A nanobody against formate hydrogenlyase

The starting design is a 117-residue nanobody that sits across a helix and the neighbouring strands and loops of its target, a formate hydrogenlyase sequence from Enterobacteriaceae. No experiment stands behind the structures or binding outcomes here; all are predictions.

Target sequence: MTNIATSLEEKSLLIFNHLNKMDKFWNTYSMELITQITASERMYHHQIQPSEKGRLSISVFSGVNIHIIRSSMFGEVQIQFEVESEALGRIELPPACIDVHGNLDRCIPVQDKTGVFTHYLERLQVVYDTLLALSAEKA

Starting nanobody: QLQLVESGGGLVQAGGSLRLSCTASGSASRMGWFRQGPGKEREFVAVIFWSSGIAYYVDSVKGRFTISRDNAKNTLYLQMNSLKSEDTAVYYCAALVMLSKKLYAYWGKGTRVTVSS

This is the structural model for those sequences.
């Protein structure tokens, strides 16, 4: 007669536990970025800015903002990367995800400080390349 | 267009070793190896982040395979030790390039690895 998970209360608990687990992965990911970005401000000229829950905002050379946005409530954590500046307009960078096992792009544990930071630096590279191209045009 | 050329595949006895190579015609953010065994879907094996040298592996190859790179030669390596019959597959070099708003994936043609018992 009954299946393993048959009541609304059981289903509610399963969903709640999933959401809490994924929130913890997002929090681990975001706190690691805050730590690494703060520790490397002089090297990369980037600083964490105040932002809302589910968002990280980073100022680059005091003129370009990178927004890292959790764009999904259910399932895997979906992450959007947006660049905003007066000079560059608005640019989307390649998105990412954190899966149910806590792996960024299915291979980087969110607890891996260096891996998470390297993943961010790949996107910072695109910003730097764009800024360099803009500087060459004006020269 | 990024071009990837693999080499180093072949026939080897179980417990043996092989080293795969992949030379890239340009820069990539990440390079790695995927494999496709008989009747299976293509699966991730290993990846290296090019600038940092940080590597990640699928669990089934940890401790046996080592991914590495030579920046000067734009060459990716996969050292495969303690080979098992389940490692039999076509191994594909892959590169991930970030251009503007997109991730581009480039693939080699593959090199066959056969592990006999």
């Amino acid at each position: 007669m009954t299946n393993i998970a048959t009541s609304l209360e059981e289903k509610s608990l399963l969903i709640f536990n999933h959401l809490n687990k994924m929130d913890k992965f997002w929090n681990t990911y975001s706190m690691e970025l805050i730590t690494q970005i703060t520790a490397s401000e002089r090297m990369y000229h980037h600083q964490i800015q105040p932002s809302e829950k589910g968002r990280l905002s980073i100022s680059v050379f005091s003129g370009v903002n990178i927004h890292i946005i959790r764009s999904s409530m259910f399932g895997e954590v979906q992450i959007q990367f947006e660049v905003e500046s007066e000079a560059l307009g608005r640019i989307e960078l390649p998105p990412a995800c954190i899966d149910v096992h806590g792996n960024l792009d299915r291979c980087i544990p969110v607890q891996d400080k260096t891996g998470v930071f390297t993943h961010y630096l790949e996107r910072l590279q695109v910003v730097y390349d764009t800024l360099l191209a803009l500087s060459a045009e004006k020269a | 267009q990024l071009q990837l050329v693999e080499s180093g595949g072949g026939l080897v006895q179980a417990g043996g070793s092989l080293r795969l190579s992949c030379t890239a015609s340009g820069s990539a953010s990440r390079m790695g190896w995927f494999r496709q065994g008989p009747g299976k879907e293509r699966e991730f094996v290993a990846v290296i982040f090019w600038s940092s040298g940080i590597a990640y592996y699928v669990d089934s190859v940890k401790g046996r395979f080592t991914i590495s790179r030579d920046n000067a030669k734009n060459t990716l390596y996969l050292q495969m030790n303690s080979l098992k019959s389940e490692d039999t597959a076509v191994y594909y070099c892959a590169a991930l390039v970030m251009l503007s708003k997109k991730l581009y994936a480039y693939w080699g043609k593959g090199t066959r690895v056969t592990v006999s018992s």

Residues are numbered sequentially along each chain, not by an antibody scheme. On the target helix, Glu122 contacts the binder's Ser29, Arg30, Phe49 and Met98, and Thr114 meets the binder's Ile54. The binder's Tyr56 lies against target Ile108, Pro109 and Asp112, while its Lys101 and Leu103 reach target Glu92 and Pro94, respectively. Each trial mutates the best design so far, called the parent sequence.

Trial 1 combines F49L and M98Q. The binder's Phe49 rests against target Ile108, Thr118 and Glu122, and its Met98 against target Pro94, Glu122, Arg123 and Val126. The binder with both mutations is a weaker predicted hit than the parent sequence. It has no reliable pose, so its contacts are unknown. Losing the ring or putting a polar amide beside proline and valine could each cost packing, but the trial cannot separate them.

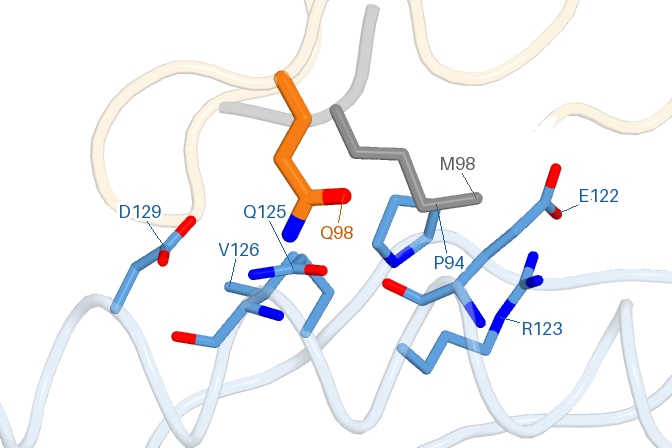
M98Q is overlaid on the parent's pose, with the old side chain gray, the new one orange, and target residues including Pro94, Glu122, Arg123 and Val126 blue. The close-ups each come from a single predicted structure, whose polar contacts are dashed; the text goes by what most predictions agree on, which may be fewer bonds.

Trial 2 pairs S29K with M98D. The binder's Ser29 touches target Glu122, and its Met98 spans from target Pro94 to the helix. In predicted binding against the parent sequence, the advantage goes to the parent. The variant cannot be placed with confidence. Aspartate may be too short and too charged for a partly nonpolar site beside target Glu122, though the lysine may also contribute.

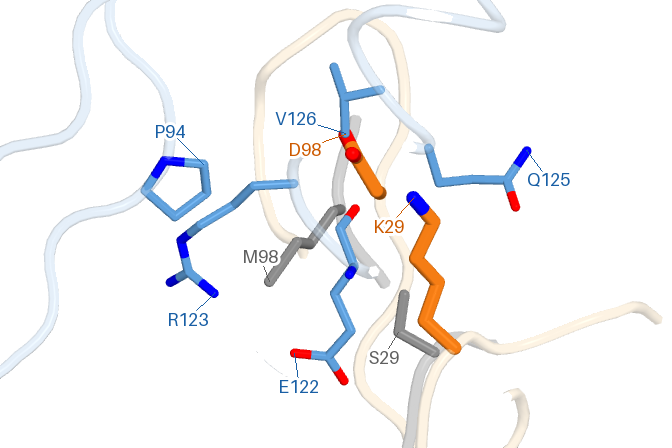
M98D and S29K are laid onto the parent's pose near target Pro94, Glu122, Arg123 and Val126.

Trial 3 makes S29F and R30Y. Both original residues touch target Glu122, and the binder's Arg30 forms salt bridges with it and with target Asp105, despite the nearby positive charge of target Arg123. For this variant, we'd expect weaker binding than the parent sequence's. No dependable pose emerges. Tyrosine cannot replace the salt bridges, which is a plausible cause, although the added bulk at position 29 is not tested separately.

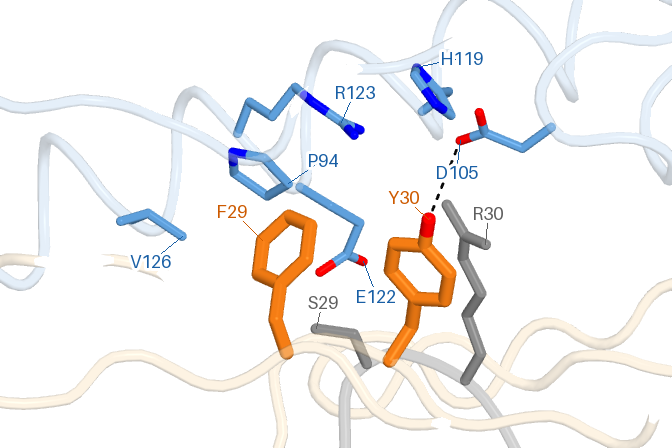
R30Y and S29F are shown with target Asp105, His119, Glu122 and Arg123.

Trial 4 makes I54V, where the binder's isoleucine leans on target Thr114. Versus the parent sequence, I54V is predicted to bind worse. Its placement is uncertain, but valine keeps the branching and nonpolar character while losing one carbon, which suggests that reach matters here.

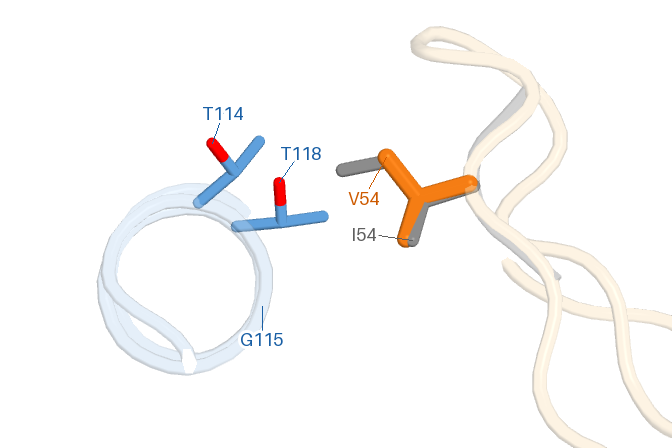
I54V is overlaid on the parent's pose beside target Thr114, Gly115 and Thr118.

Trial 5 combines Y56F and M98E. The binder's Tyr56 covers target Ile108, Pro109 and Asp112 and hydrogen-bonds to the aspartate, while its Met98 lies among target Pro94, Glu122, Arg123 and Val126. Next to the parent sequence, the variant is modelled to bind the target worse, so the starting design stays. There is no trustworthy pose to inspect. Phenylalanine lacks the hydrogen-bonding hydroxyl, and glutamate would bring negative charge close to target Glu122; either could account for the loss.

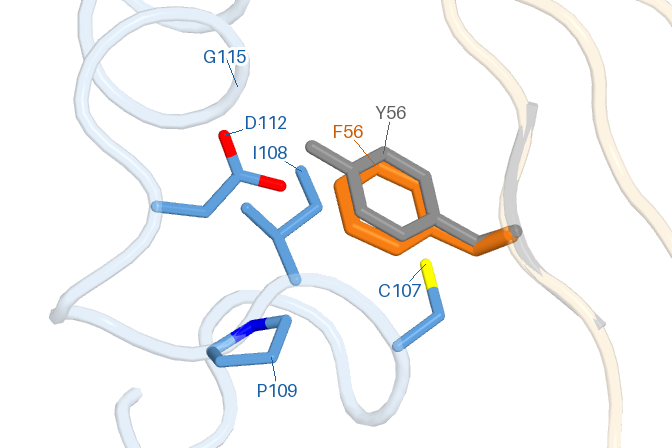
Y56F is laid onto the parent's pose near target Ile108, Pro109 and Asp112.

Trial 6 makes L103F, at a binder leucine that contacts target Pro94. The binder with L103F is a stronger predicted hit than the parent sequence, and the mutation is carried forward. Phe103 meets the same proline, and an aromatic face probably suits that ring better than a branched chain does. Elsewhere, the binder's Ser52 gains packing and a hydrogen bond with target Thr118, and its Ser100 forms a backbone-to-backbone hydrogen bond with target Leu93. Its Lys101 no longer packs against target Glu92.

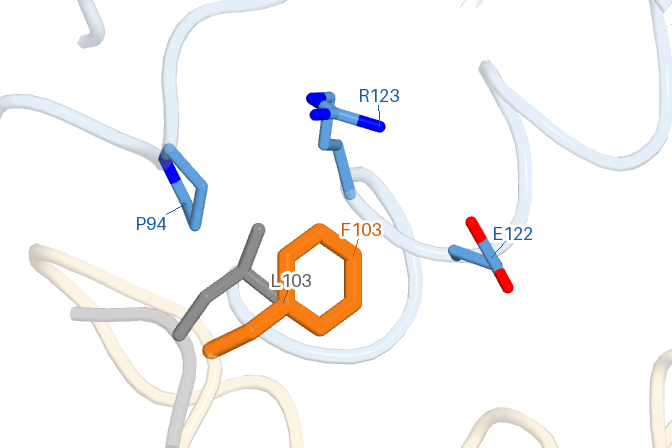
L103F is shown with target Pro94, Glu122 and Arg123.

Trial 7 pairs I54L with K101P. The binder's Ile54 contacts target Thr114, while its Lys101 now only grazes the target from Glu92 to Pro95. Set against the parent sequence, the variant has the advantage in computed binding, and both mutations are kept. Leu54 still meets target Thr114, and Pro101 is as peripheral as the lysine was. The binder's Ser100 trades its bond with target Leu93 for one to the backbone of target Glu92. These contacts do not clearly explain the gain. Leucine may fit better, or proline may steady the binder's loop.

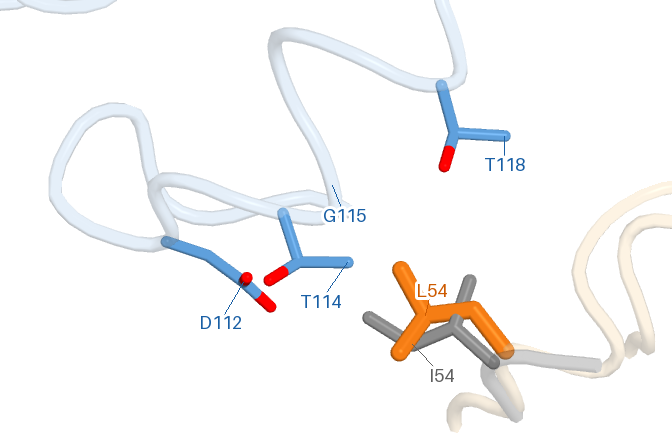
I54L is shown with target Asp112, Thr114, Gly115 and Thr118.

Trial 8 makes L54G and L99F. The binder's Leu54 rests on target Thr114, and its Leu99 only brushes target Pro94. For this variant, we'd expect binding to be far weaker than the parent sequence's. No clear pose is found. Glycine removes the side chain that reaches the helix, consistent with the cost of shortening it to valine, but the larger residue at position 99 could share the blame.

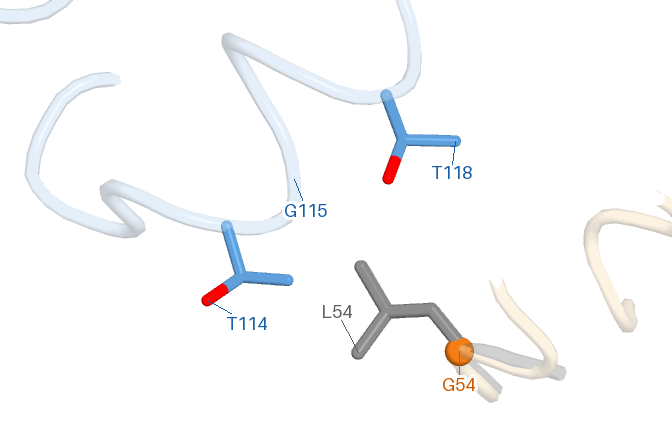
L54G is overlaid on the parent's pose beside target Thr114, Gly115 and Thr118.

Trial 9 combines S52T and L54Y, where the binder's Ser52 touches target Thr118 and its Leu54 touches target Thr114. Versus the parent sequence, the pair is predicted to bind worse. Thr52 packs against and hydrogen-bonds to target Thr118. Tyr54 spreads over target Asp112, Thr114, Gly115 and Thr118, with a hydrogen bond to Asp112. Meanwhile, the binder's Tyr56 loses its own bond to that aspartate and its packing against target Ile108 and Asp112. The new tyrosine may be displacing a more valuable neighbour, though the threonine's effect is not isolated.

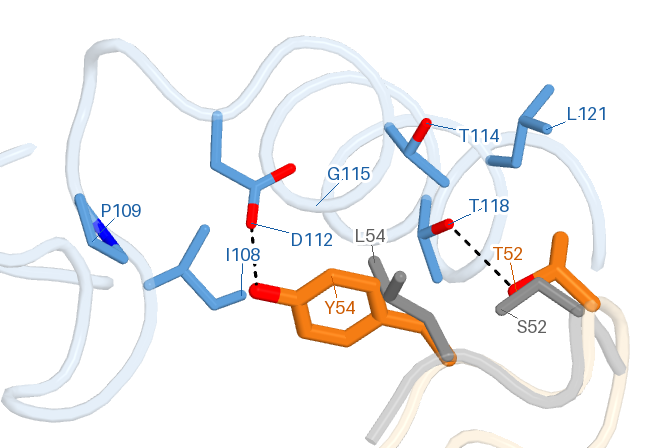
L54Y and S52T are shown with target Ile108, Asp112, Thr114, Gly115 and Thr118.

Trial 10 makes Y56M. In the parent sequence, this tyrosine lies against target Cys107, Ile108 and Asp112 and hydrogen-bonds to the last. Next to the parent, the Y56M variant is expected to bind the target far worse. Its contacts cannot be read reliably. Methionine offers neither a flat ring nor a hydroxyl, so nonpolar character alone seems insufficient here.

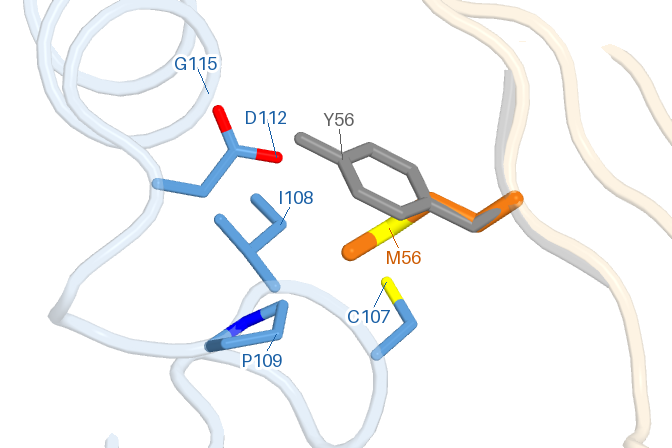
Y56M is laid onto the parent's pose near target Cys107, Ile108, Pro109 and Asp112.

Trial 11 pairs R30H with S100R. The binder's Arg30 bridges target Asp105 and Glu122, and its Ser100 hydrogen-bonds to the backbone of target Glu92. The binder with these mutations is a far weaker predicted hit than the parent sequence. Its position on the target is unresolved. Histidine is shorter than arginine and mostly neutral, so it probably cannot engage both acids; the arginine at position 100 may carry its own cost.

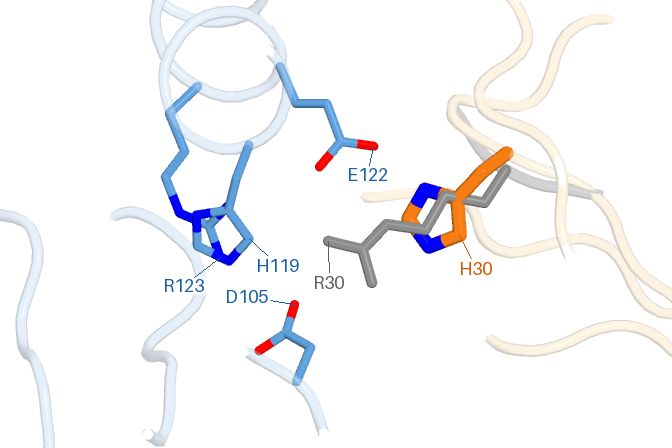
R30H is overlaid on the parent's pose among target Asp105, His119, Glu122 and Arg123.

Trial 12 makes R30Q alone, changing the same arginine that pairs with target Asp105 and Glu122. In predicted binding, R30Q against the parent sequence leaves a large advantage to the parent. There is again no reliable pose, but this time the loss belongs to one mutation. Glutamine can hydrogen-bond yet is shorter and uncharged, suggesting that arginine's reach and attraction to the acids outweigh any repulsion from target Arg123.

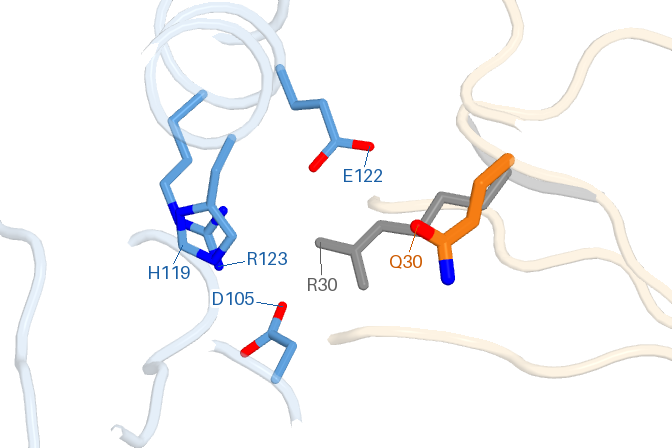
R30Q is laid onto the parent's pose among target Asp105, His119, Glu122 and Arg123.

Trial 13 makes F49I. The binder's Phe49 sits between Cys107 and Ile108 on a target strand and Thr118 and Glu122 on the target helix. For the F49I variant, we'd expect far weaker binding than the parent sequence's. No convincing pose results. Together with the earlier variant carrying leucine here, this suggests that a broad ring fills the space better than a smaller aliphatic side chain.

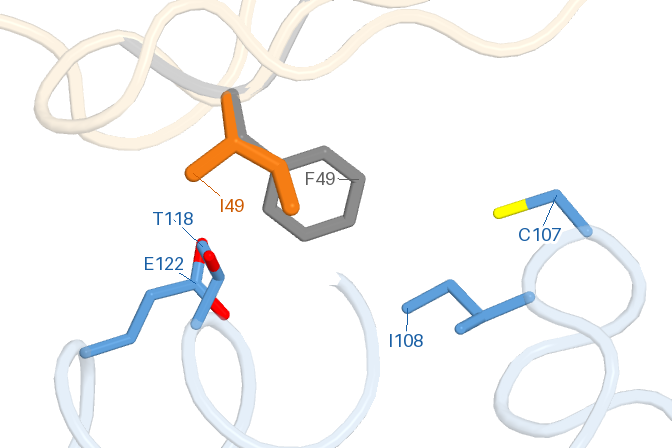
F49I is overlaid on the parent's pose with target Cys107, Ile108, Thr118 and Glu122.

Trial 14 combines S52Y and S100I. The binder's Ser52 touches target Thr118, and its Ser100 bonds to the backbone of target Glu92. Versus the parent sequence, the variant is predicted to bind better, and both mutations are carried forward. Tyr52 packs against target Thr118 and Leu121 and hydrogen-bonds to target Gln125 and the Leu121 backbone. Ile100 exchanges the serine's hydrogen bond for nonpolar contact with target Leu93 and Val126. The binder's Leu54 also reaches target Thr118, while its Met98 loses contact with target Arg123. Wider coverage of the helix and burial of nonpolar surface are both plausible reasons, and neither mutation can be credited alone.

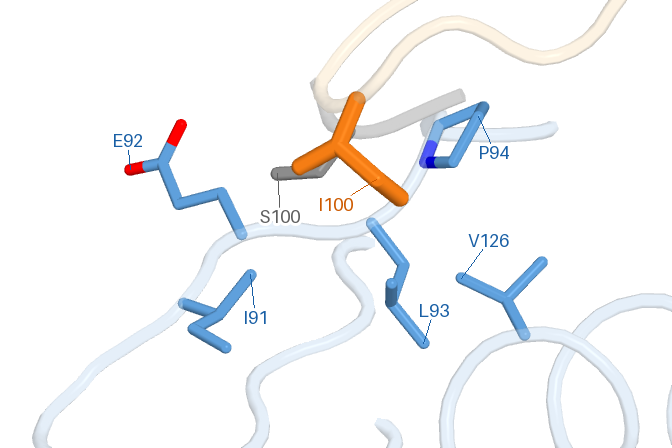
S100I is shown with target Glu92, Leu93, Pro94 and Val126.

Trial 15 makes F103I, where the binder's phenylalanine lies on target Pro94. Next to the parent sequence, the F103I variant is modelled to bind the target far worse, so phenylalanine stays. Ile103 still touches the proline, and the contacts alone do not explain the drop. Since leucine and isoleucine both rank below phenylalanine, the aromatic face is probably what matters.

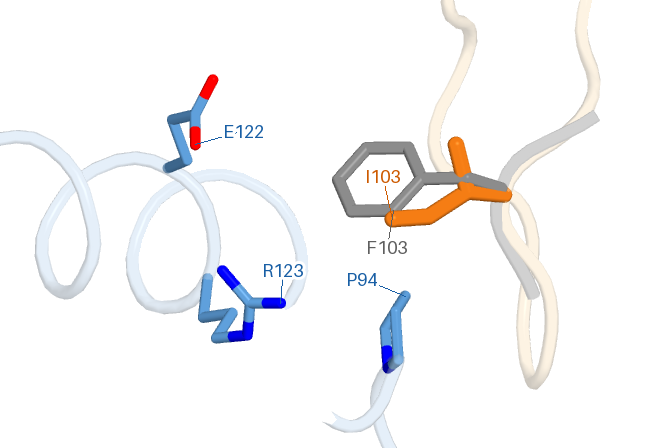
F103I is shown with target Pro94, Glu122 and Arg123.

The best design overall comes from trial 14 and carries S52Y, I54L, S100I, K101P and L103F. It is predicted to bind far better than the starting design, with a confidently modelled interface.

Final nanobody: QLQLVESGGGLVQAGGSLRLSCTASGSASRMGWFRQGPGKEREFVAVIFWSYGLAYYVDSVKGRFTISRDNAKNTLYLQMNSLKSEDTAVYYCAALVMLIPKFYAYWGKGTRVTVSS

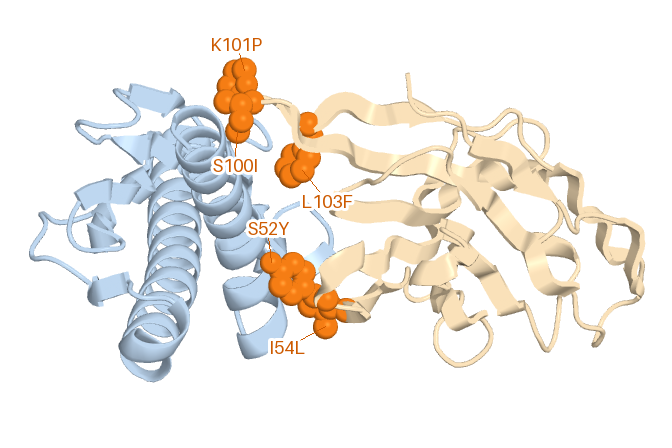
The whole final complex is shown with the target pale blue, the binder pale orange, and side chains that differ from the start as orange spheres.

The predictions favor a binder with arginine at position 30, between target Asp105 and Glu122, supported by aromatic side chains. The binder's Phe49 spans strand and helix, its Tyr56 covers target Ile108 and bonds to target Asp112, and its Phe103 rests on target Pro94. Single mutations support each of these four choices. On the less direct evidence of paired mutations, the predictions also favor tyrosine at binder position 52 and leucine at 54 along the helix, nonpolar methionine at 98 and isoleucine at 100 near target Val126, and proline at 101.

They argue against neutral residues at binder position 30, aliphatic replacements for the rings at 49, 56 and 103, and short side chains at 54. More tentatively, they disfavor polar or acidic residues at 98, and a bulky residue at 54 that competes with the binder's Tyr56 for target Asp112.